# Side-chain changes in a minibinder against a DUF4160 protein

The target was a bacterial DUF4160 domain-containing protein.

Target sequence: MPTICMFYGIIIRMFCAPGEHNPPHFHAYYGEYKATVDIRTCELIEGNLPKKQLKLVLAWAELRQEDLLANWTLAMNSELPFKVEPLK

Starting binder: SLELILSLLRSFGDNPFFAQKAERAVETGDEEQAEQQAAQQAGDSDDAEVFRILLRPYRELRRRA

Predicted complex (target, then binder):
């Protein structure tokens, strides 16, 4: 799965499986935690993250929503998504 | 956008002190003072770190609004 961003120990990956019917989403990883976030609503779909990391990921998703939606379109077409600007 | 500002306010939590300090930083441009005051007041060091990280994006969005 392509990594599109990393910040503060959080890894963001995006993958669109063949026949995918889920809303536009990405995966966030922090240590043993794994979460799936809806790009349109910027809300947690599945999994969990510690409170601090979840706040950062959801805020980041809001900031970069246009780029994340563009990346989802690329992933749906089996194209490599581009890197997205991290939180600094 | 208004939704983005509201989302960032949710990330500051339900702590009116952090919201107040973020608005003061927008008014005065003194992010360093706001961060120091938030760190002194924070009962949770994670909340202070979230405030520090999100303050600049918040200020930029607020300025455009």
């Amino acid at each position: 799965m392509p990594t599109i961003c990393m910040f503060y120990g959080i890894i963001i990956r995006m993958f669109c499986a063949p026949g995918e019917h889920n809303p536009p989403h990405f995966h966030a990883y922090y240590g043993e935690y794994k979460a799936t976030v809806d790009i349109r609503t910027c809300e947690l779909i599945e999994g969990n993250l510690p409170k601090k990391q979840l706040k950062l990921v959801l805020a980041w998703a809001e900031l970069r929503q246009e780029d994340l939606l563009a990346n989802w379109t690329l992933a749906m077409n089996s194209e490599l998504p581009f890197k997205v600007e991290p939180l600094k | 956008s208004l939704e983005l500002i509201l989302s960032l306010l949710r990330s500051f939590g339900d702590n009116p002190f952090f919201a107040q300090k973020a608005e003061r930083a927008v008014e005065t441009g003194d992010e360093e003072q706001a961060e120091q005051q938030a760190a002194q007041q924070a009962g949770d060091s994670d909340d202070a770190e979230v405030f520090r990280i999100l303050l600049r994006p918040y200020r930029e969005l607020r300025r455009r609004a």

All structures and binding outcomes here were computed rather than measured.

## Round 1: aspartate 47 to glutamine

With aspartate 47 changed to glutamine, predicted binding was sharply down from the starting baseline. The aspartate, on binder helix 4, had formed a salt bridge with target Lys55, and the variant could not be placed reliably. Losing the negative charge probably cost a useful attraction.

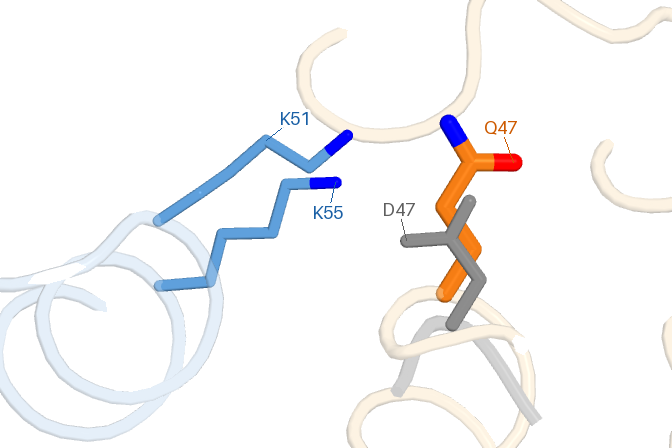
Aspartate 47 (gray) to glutamine (orange), overlaid on the earlier pose, with target Lys51 and Lys55 (blue). Throughout, dashed lines are the polar contacts of just the one model drawn; only those that persist from model to model count as bonds in the text.

## Round 2: isoleucine 53 to leucine

The isoleucine 53 to leucine variant was predicted to perform worse than the baseline. From helix 4, isoleucine had nestled against target Tyr8, Leu56 and Leu87; with leucine, the pose became uncertain. The side chains are the same size, so this patch may prefer branching next to the backbone, at the beta carbon.

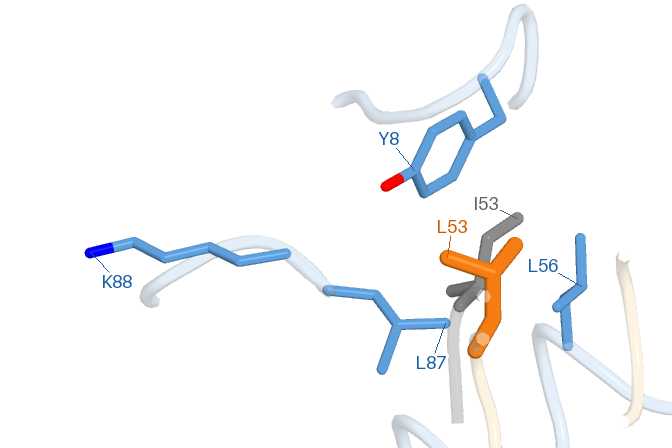
Isoleucine 53 to leucine, with target Tyr8, Leu56, Leu87 and Lys88.

## Round 3: positions 12, 13 and 57

Changing phenylalanine 12 to leucine, glycine 13 to lysine and proline 57 to valine gave stronger predicted binding and a new baseline. In the binder's loop, Leu12 settled against target Lys55, whereas phenylalanine had lacked a steady partner, and Lys13 lost glycine's faint contact with that lysine. Val57 kept proline's contact with target Leu63 and added Ala59.

The pose also shifted, bringing binder Ile5 onto target Ala59 and binder Leu8 onto target Lys55 and Leu58, while binder Glu49 and Leu54 lost some packing. Removing a proline may have steadied helix 4, but no change was tested alone.

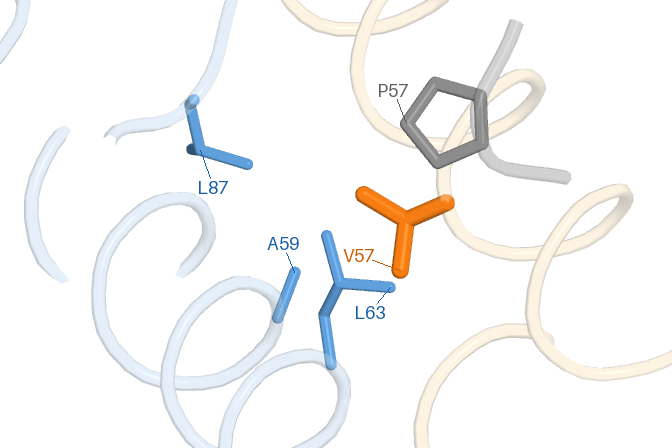
Proline 57 to valine, with target Ala59, Leu63 and Leu87.

## Round 4: arginine 64 to tryptophan

For arginine 64 to tryptophan, computed binding was up substantially, and the change was carried forward. The arginine, late in helix 4, had hydrogen-bonded to the backbone of target Leu63 but sat near the target's own Arg64. Tryptophan made no lasting contact. Meanwhile, target Lys52 switched its salt bridge from binder Asp47 to Glu49. Either that exchange or relief of charge repulsion could have helped.

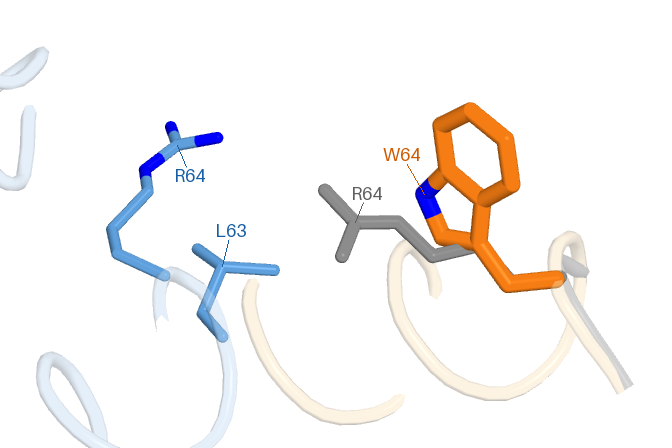
Arginine 64 to tryptophan, with target Leu63 and Arg64.

## Round 5: leucine 4 to phenylalanine

The leucine 4 to phenylalanine variant performed far worse than the baseline in the predictions. On helix 1, the ring kept leucine's contacts with target Cys42 and Glu62 and also reached Leu58. However, binder Leu8 left target Lys55, and the bridge to target Lys52 reverted from binder Glu49 to Asp47. These indirect effects may have outweighed the added packing.

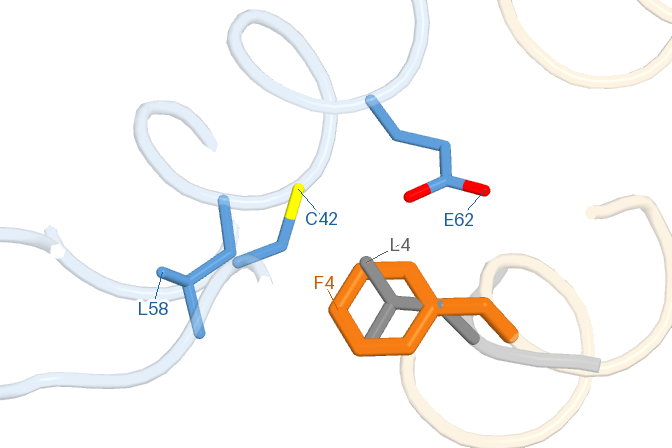
Leucine 4 to phenylalanine, with target Cys42, Leu58 and Glu62.

## Round 6: arginine 56 to glutamate

With arginine 56 changed to glutamate, the design was expected to bind much more weakly than the baseline. Arginine had donated a hydrogen bond from helix 4 to the backbone of target Lys88, which a carboxylate cannot do. Binder Leu4 also lost target Cys42, and target Lys52 again traded binder Glu49 for Asp47, so the cost may have been spread across the interface.

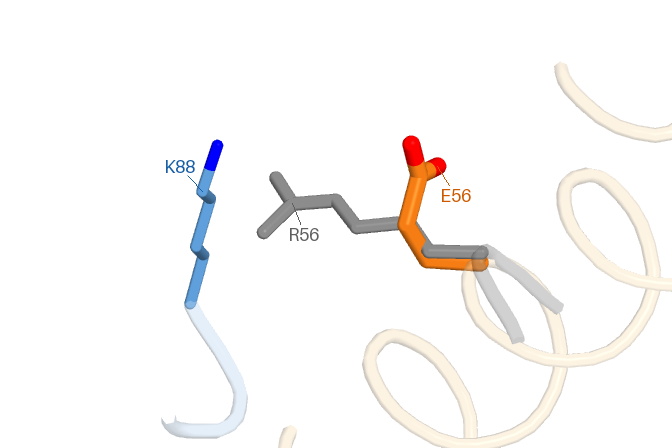
Arginine 56 to glutamate, with target Lys88.

## Round 7: positions 4, 15, 16 and 53

This round combined leucine 4 to phenylalanine, asparagine 15 to serine, proline 16 to aspartate and isoleucine 53 to valine. Predicted binding was up, making this the baseline. Phe4 made the same contacts as in round 5, and Val53 preserved isoleucine's. Positions 15 and 16, where the loop enters helix 2, had no steady target contact before or after.

This time binder Glu49 kept its bridge and gained packing against target Tyr8 and Lys52. Binder Leu54 regained target Ala59, although binder Leu8 again left target Lys55. The accompanying changes may have accommodated the ring or simply offset its cost.

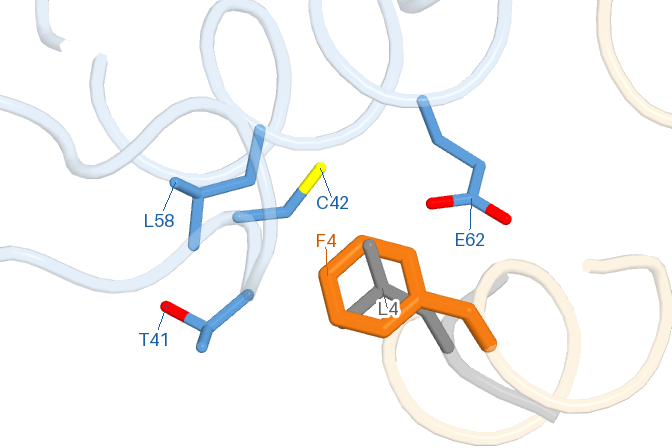
Leucine 4 to phenylalanine, with target Thr41, Cys42, Leu58 and Glu62.

## Round 8: leucine 12 to aspartate

Modelled against the target, the leucine 12 to aspartate variant fared far worse than the baseline. Leucine had lain against target Lys55, while aspartate formed salt bridges with Lys51 and Lys55. Exposed ion pairs compete with water, and these perhaps could not replace nonpolar packing along the lysine's carbon chain.

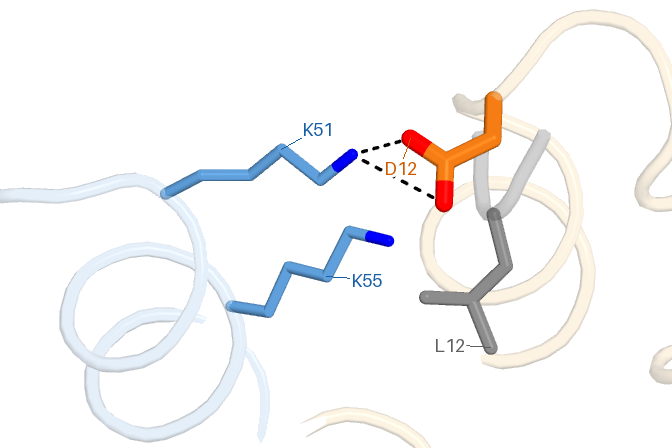
Leucine 12 to aspartate, with target Lys51 and Lys55.

## Round 9: serine 11 to tyrosine

Changing serine 11 to tyrosine gave much weaker predicted binding than the baseline. Either side chain on helix 1 only grazed target Lys55, and binder Glu49 lost its packing against target Lys52. The extra bulk may have disturbed the fit while adding nothing locally.

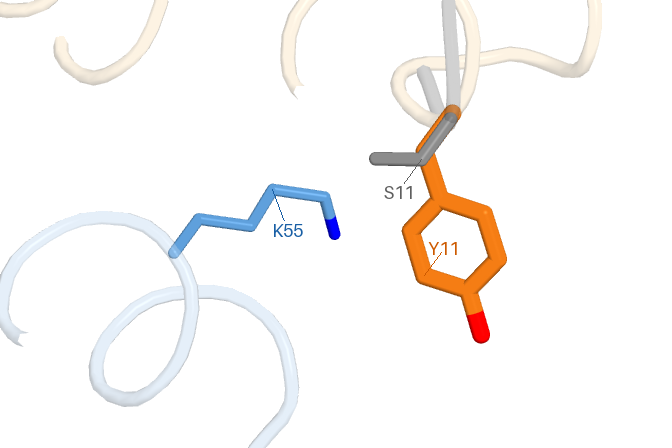
Serine 11 to tyrosine, with target Lys55.

## Round 10: leucine 8 to proline

For leucine 8 to proline, computed binding was steeply down. Leucine had covered target Leu58 and Ala59, and no dependable pose emerged for the variant. Proline lacks the backbone amide hydrogen that a helix relies on, so it probably distorted helix 1 besides removing that packing.

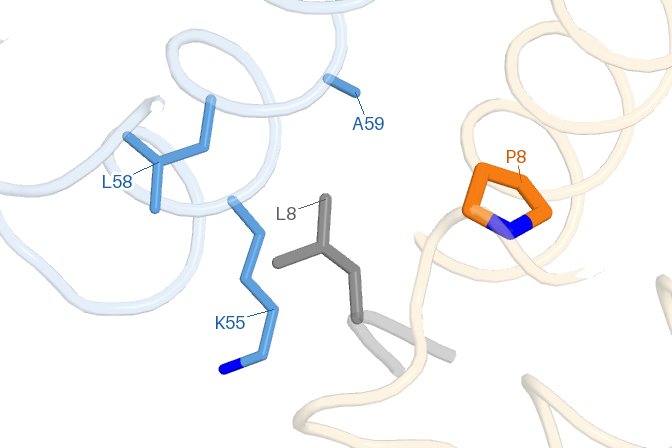
Leucine 8 to proline, overlaid on the earlier pose, with target Lys55, Leu58 and Ala59.

## Round 11: serine 11 to tryptophan

The serine 11 to tryptophan variant was predicted to perform far below the baseline. Where serine had merely brushed target Lys55, the indole rested against both Leu54 and Lys55. Yet packing was lost between binder Glu49 and target Lys52, and between binder Leu54 and target Ala59. As with tyrosine, a large ring here seemed to unsettle helix 4's contacts.

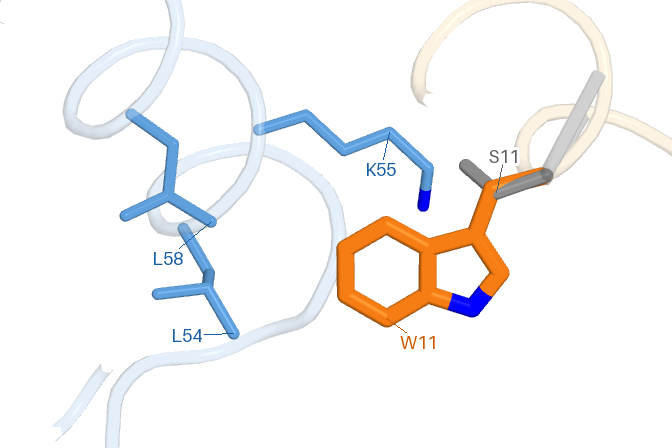
Serine 11 to tryptophan, with target Leu54, Lys55 and Leu58.

## Round 12: positions 5, 49, 52 and 61

Isoleucine 5 to asparagine, glutamate 49 to leucine, arginine 52 to leucine and leucine 61 to serine were evaluated together. This design was expected to bind far more weakly than the baseline, and its placement was unresolved.

Polar residues replaced Ile5, which had met target Ala59 and Glu62, and Leu61, which had met target Leu63. The charge that paired with target Lys52 went too, whereas binder Arg52 had only skimmed target Tyr8. Any of these changes could have contributed.

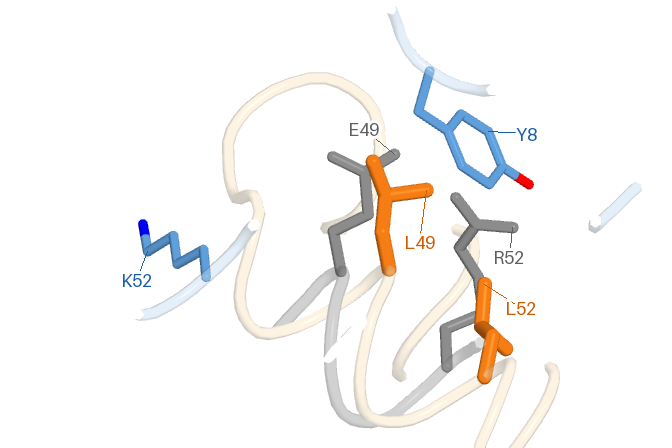
Glutamate 49 to leucine and arginine 52 to leucine, with target Tyr8 and Lys52.

## Round 13: positions 8, 60 and 61

With leucine 8 to valine, glutamate 60 to aspartate and leucine 61 to isoleucine, predicted binding was far down. Binder Leu8 had contacted target Leu58 and Ala59, while binder Leu61 and, marginally, Glu60 had touched target Leu63. The variant had no trustworthy pose. Although conservative, each replacement is less favorable in a helix, and valine and aspartate also shorten the reach, which together might explain the loss.

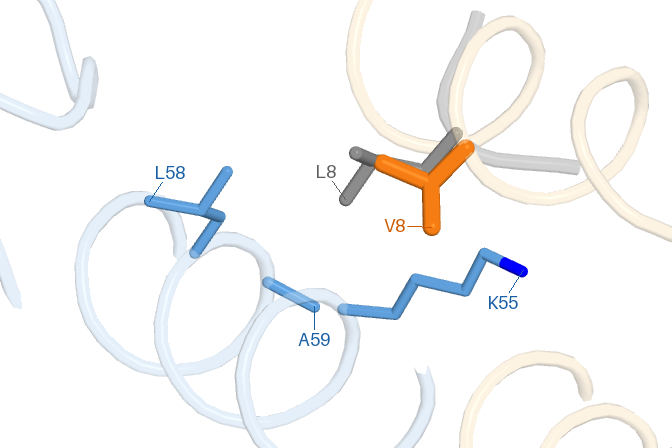
Leucine 8 to valine, with target Lys55, Leu58 and Ala59.

## Round 14: positions 12, 46, 53 and 56

The variant combining leucine 12 to isoleucine, aspartate 46 to arginine, valine 53 to methionine and arginine 56 to lysine did far worse than the baseline in the predictions. Its binding geometry was uncertain.

Reversing the charge of Asp46, a salt-bridge partner of target Lys52, was one plausible cause. However, the other changes altered side chains that had engaged the target's Lys55, its patch around Leu56 and its Lys88 backbone, so none could be singled out.

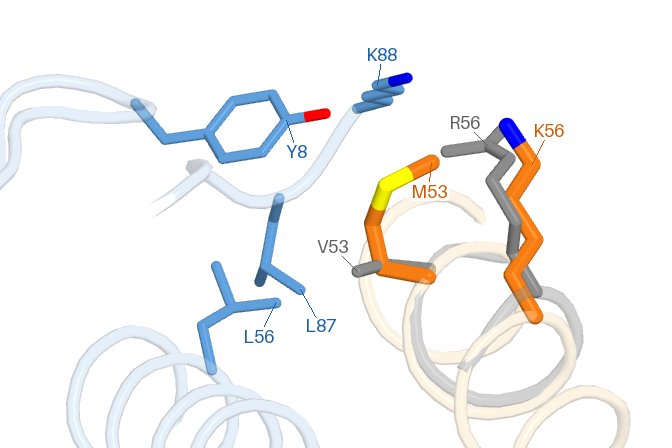
Valine 53 to methionine and arginine 56 to lysine, with target Tyr8, Leu56, Leu87 and Lys88.

## Round 15: valine 50 to tyrosine

Changing valine 50 to tyrosine produced a design predicted to bind much more weakly than the baseline. Valine, on helix 4, had fitted against target Lys52 and Lys55. The variant found no convincing pose, suggesting too little room for an aromatic ring.

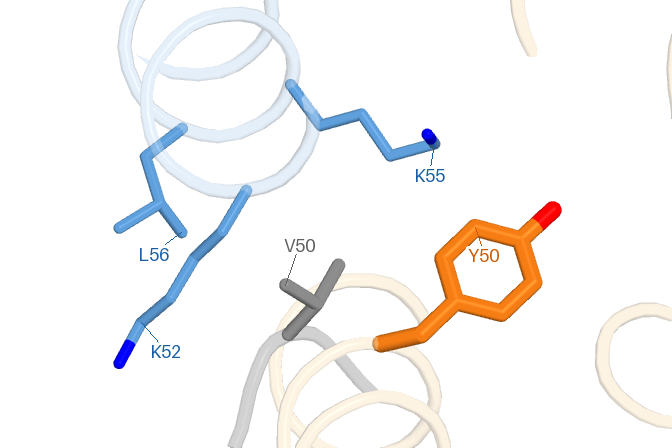
Valine 50 to tyrosine, overlaid on the earlier pose, with target Lys52, Lys55 and Leu56.

## Round 16: tryptophan 64 to arginine

For tryptophan 64 to arginine, computed binding was up, and the change was kept. Tryptophan had lacked a steady partner; arginine restored the hydrogen bond to the backbone of target Leu63, along with the proximity to target Arg64. This reversed round 4, so the preference apparently depended on the changes from round 7. The local contacts did not explain why.

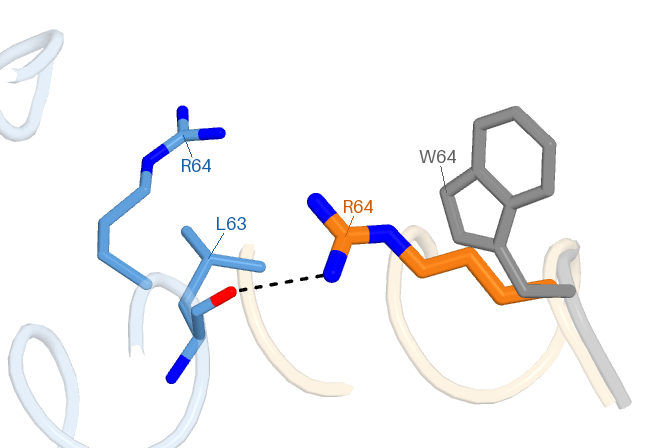
Tryptophan 64 to arginine, with target Leu63 and Arg64.

## What this target wants from a binder

The best design came from round 16 and was predicted to bind far better than the start. It carried all the changes from rounds 3 and 7, with arginine restored at position 64.

Final binder: SLEFILSLLRSLKDSDFFAQKAERAVETGDEEQAEQQAAQQAGDSDDAEVFRVLLRVYRELRRRA

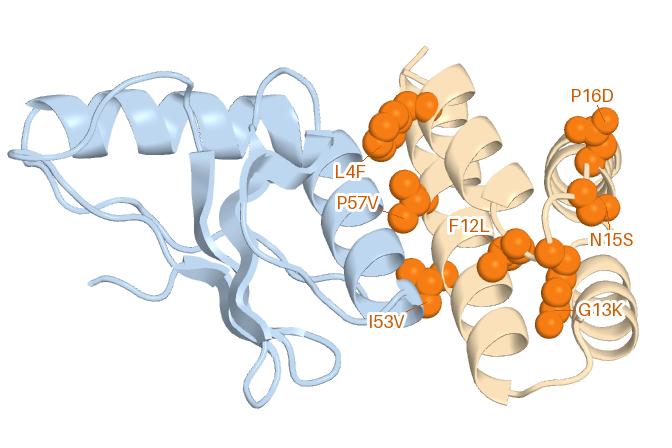
The final complex, with the target pale blue, the binder pale orange and side chains that differ from the start as orange spheres.

The predictions favored a nonpolar face built from binder helices 1 and 4. Phe4, Ile5 and Leu8 covered the target around Cys42, Leu58, Ala59 and Glu62, though phenylalanine succeeded only alongside other changes. Binder Val53 met target Tyr8, Leu56 and Leu87, where beta branching seemed preferred, and binder Leu54, Val57 and Leu61 extended the face over target Ala59 and Leu63.

Around target Lys52 and Lys55, the predictions favored acids at binder positions 46 and 49, with aliphatic side chains at 12 and 50. Binder Asp47 mattered at least in the starting design. Arginine at binder position 56 supplied a hydrogen bond to the target backbone, while the choice at 64 depended on context.

They argued against large rings at binder positions 11 and 50, proline at 8, aspartate at 12 and glutamate at 56, and against gaining a local contact at the expense of binder Glu49's hold on target Lys52.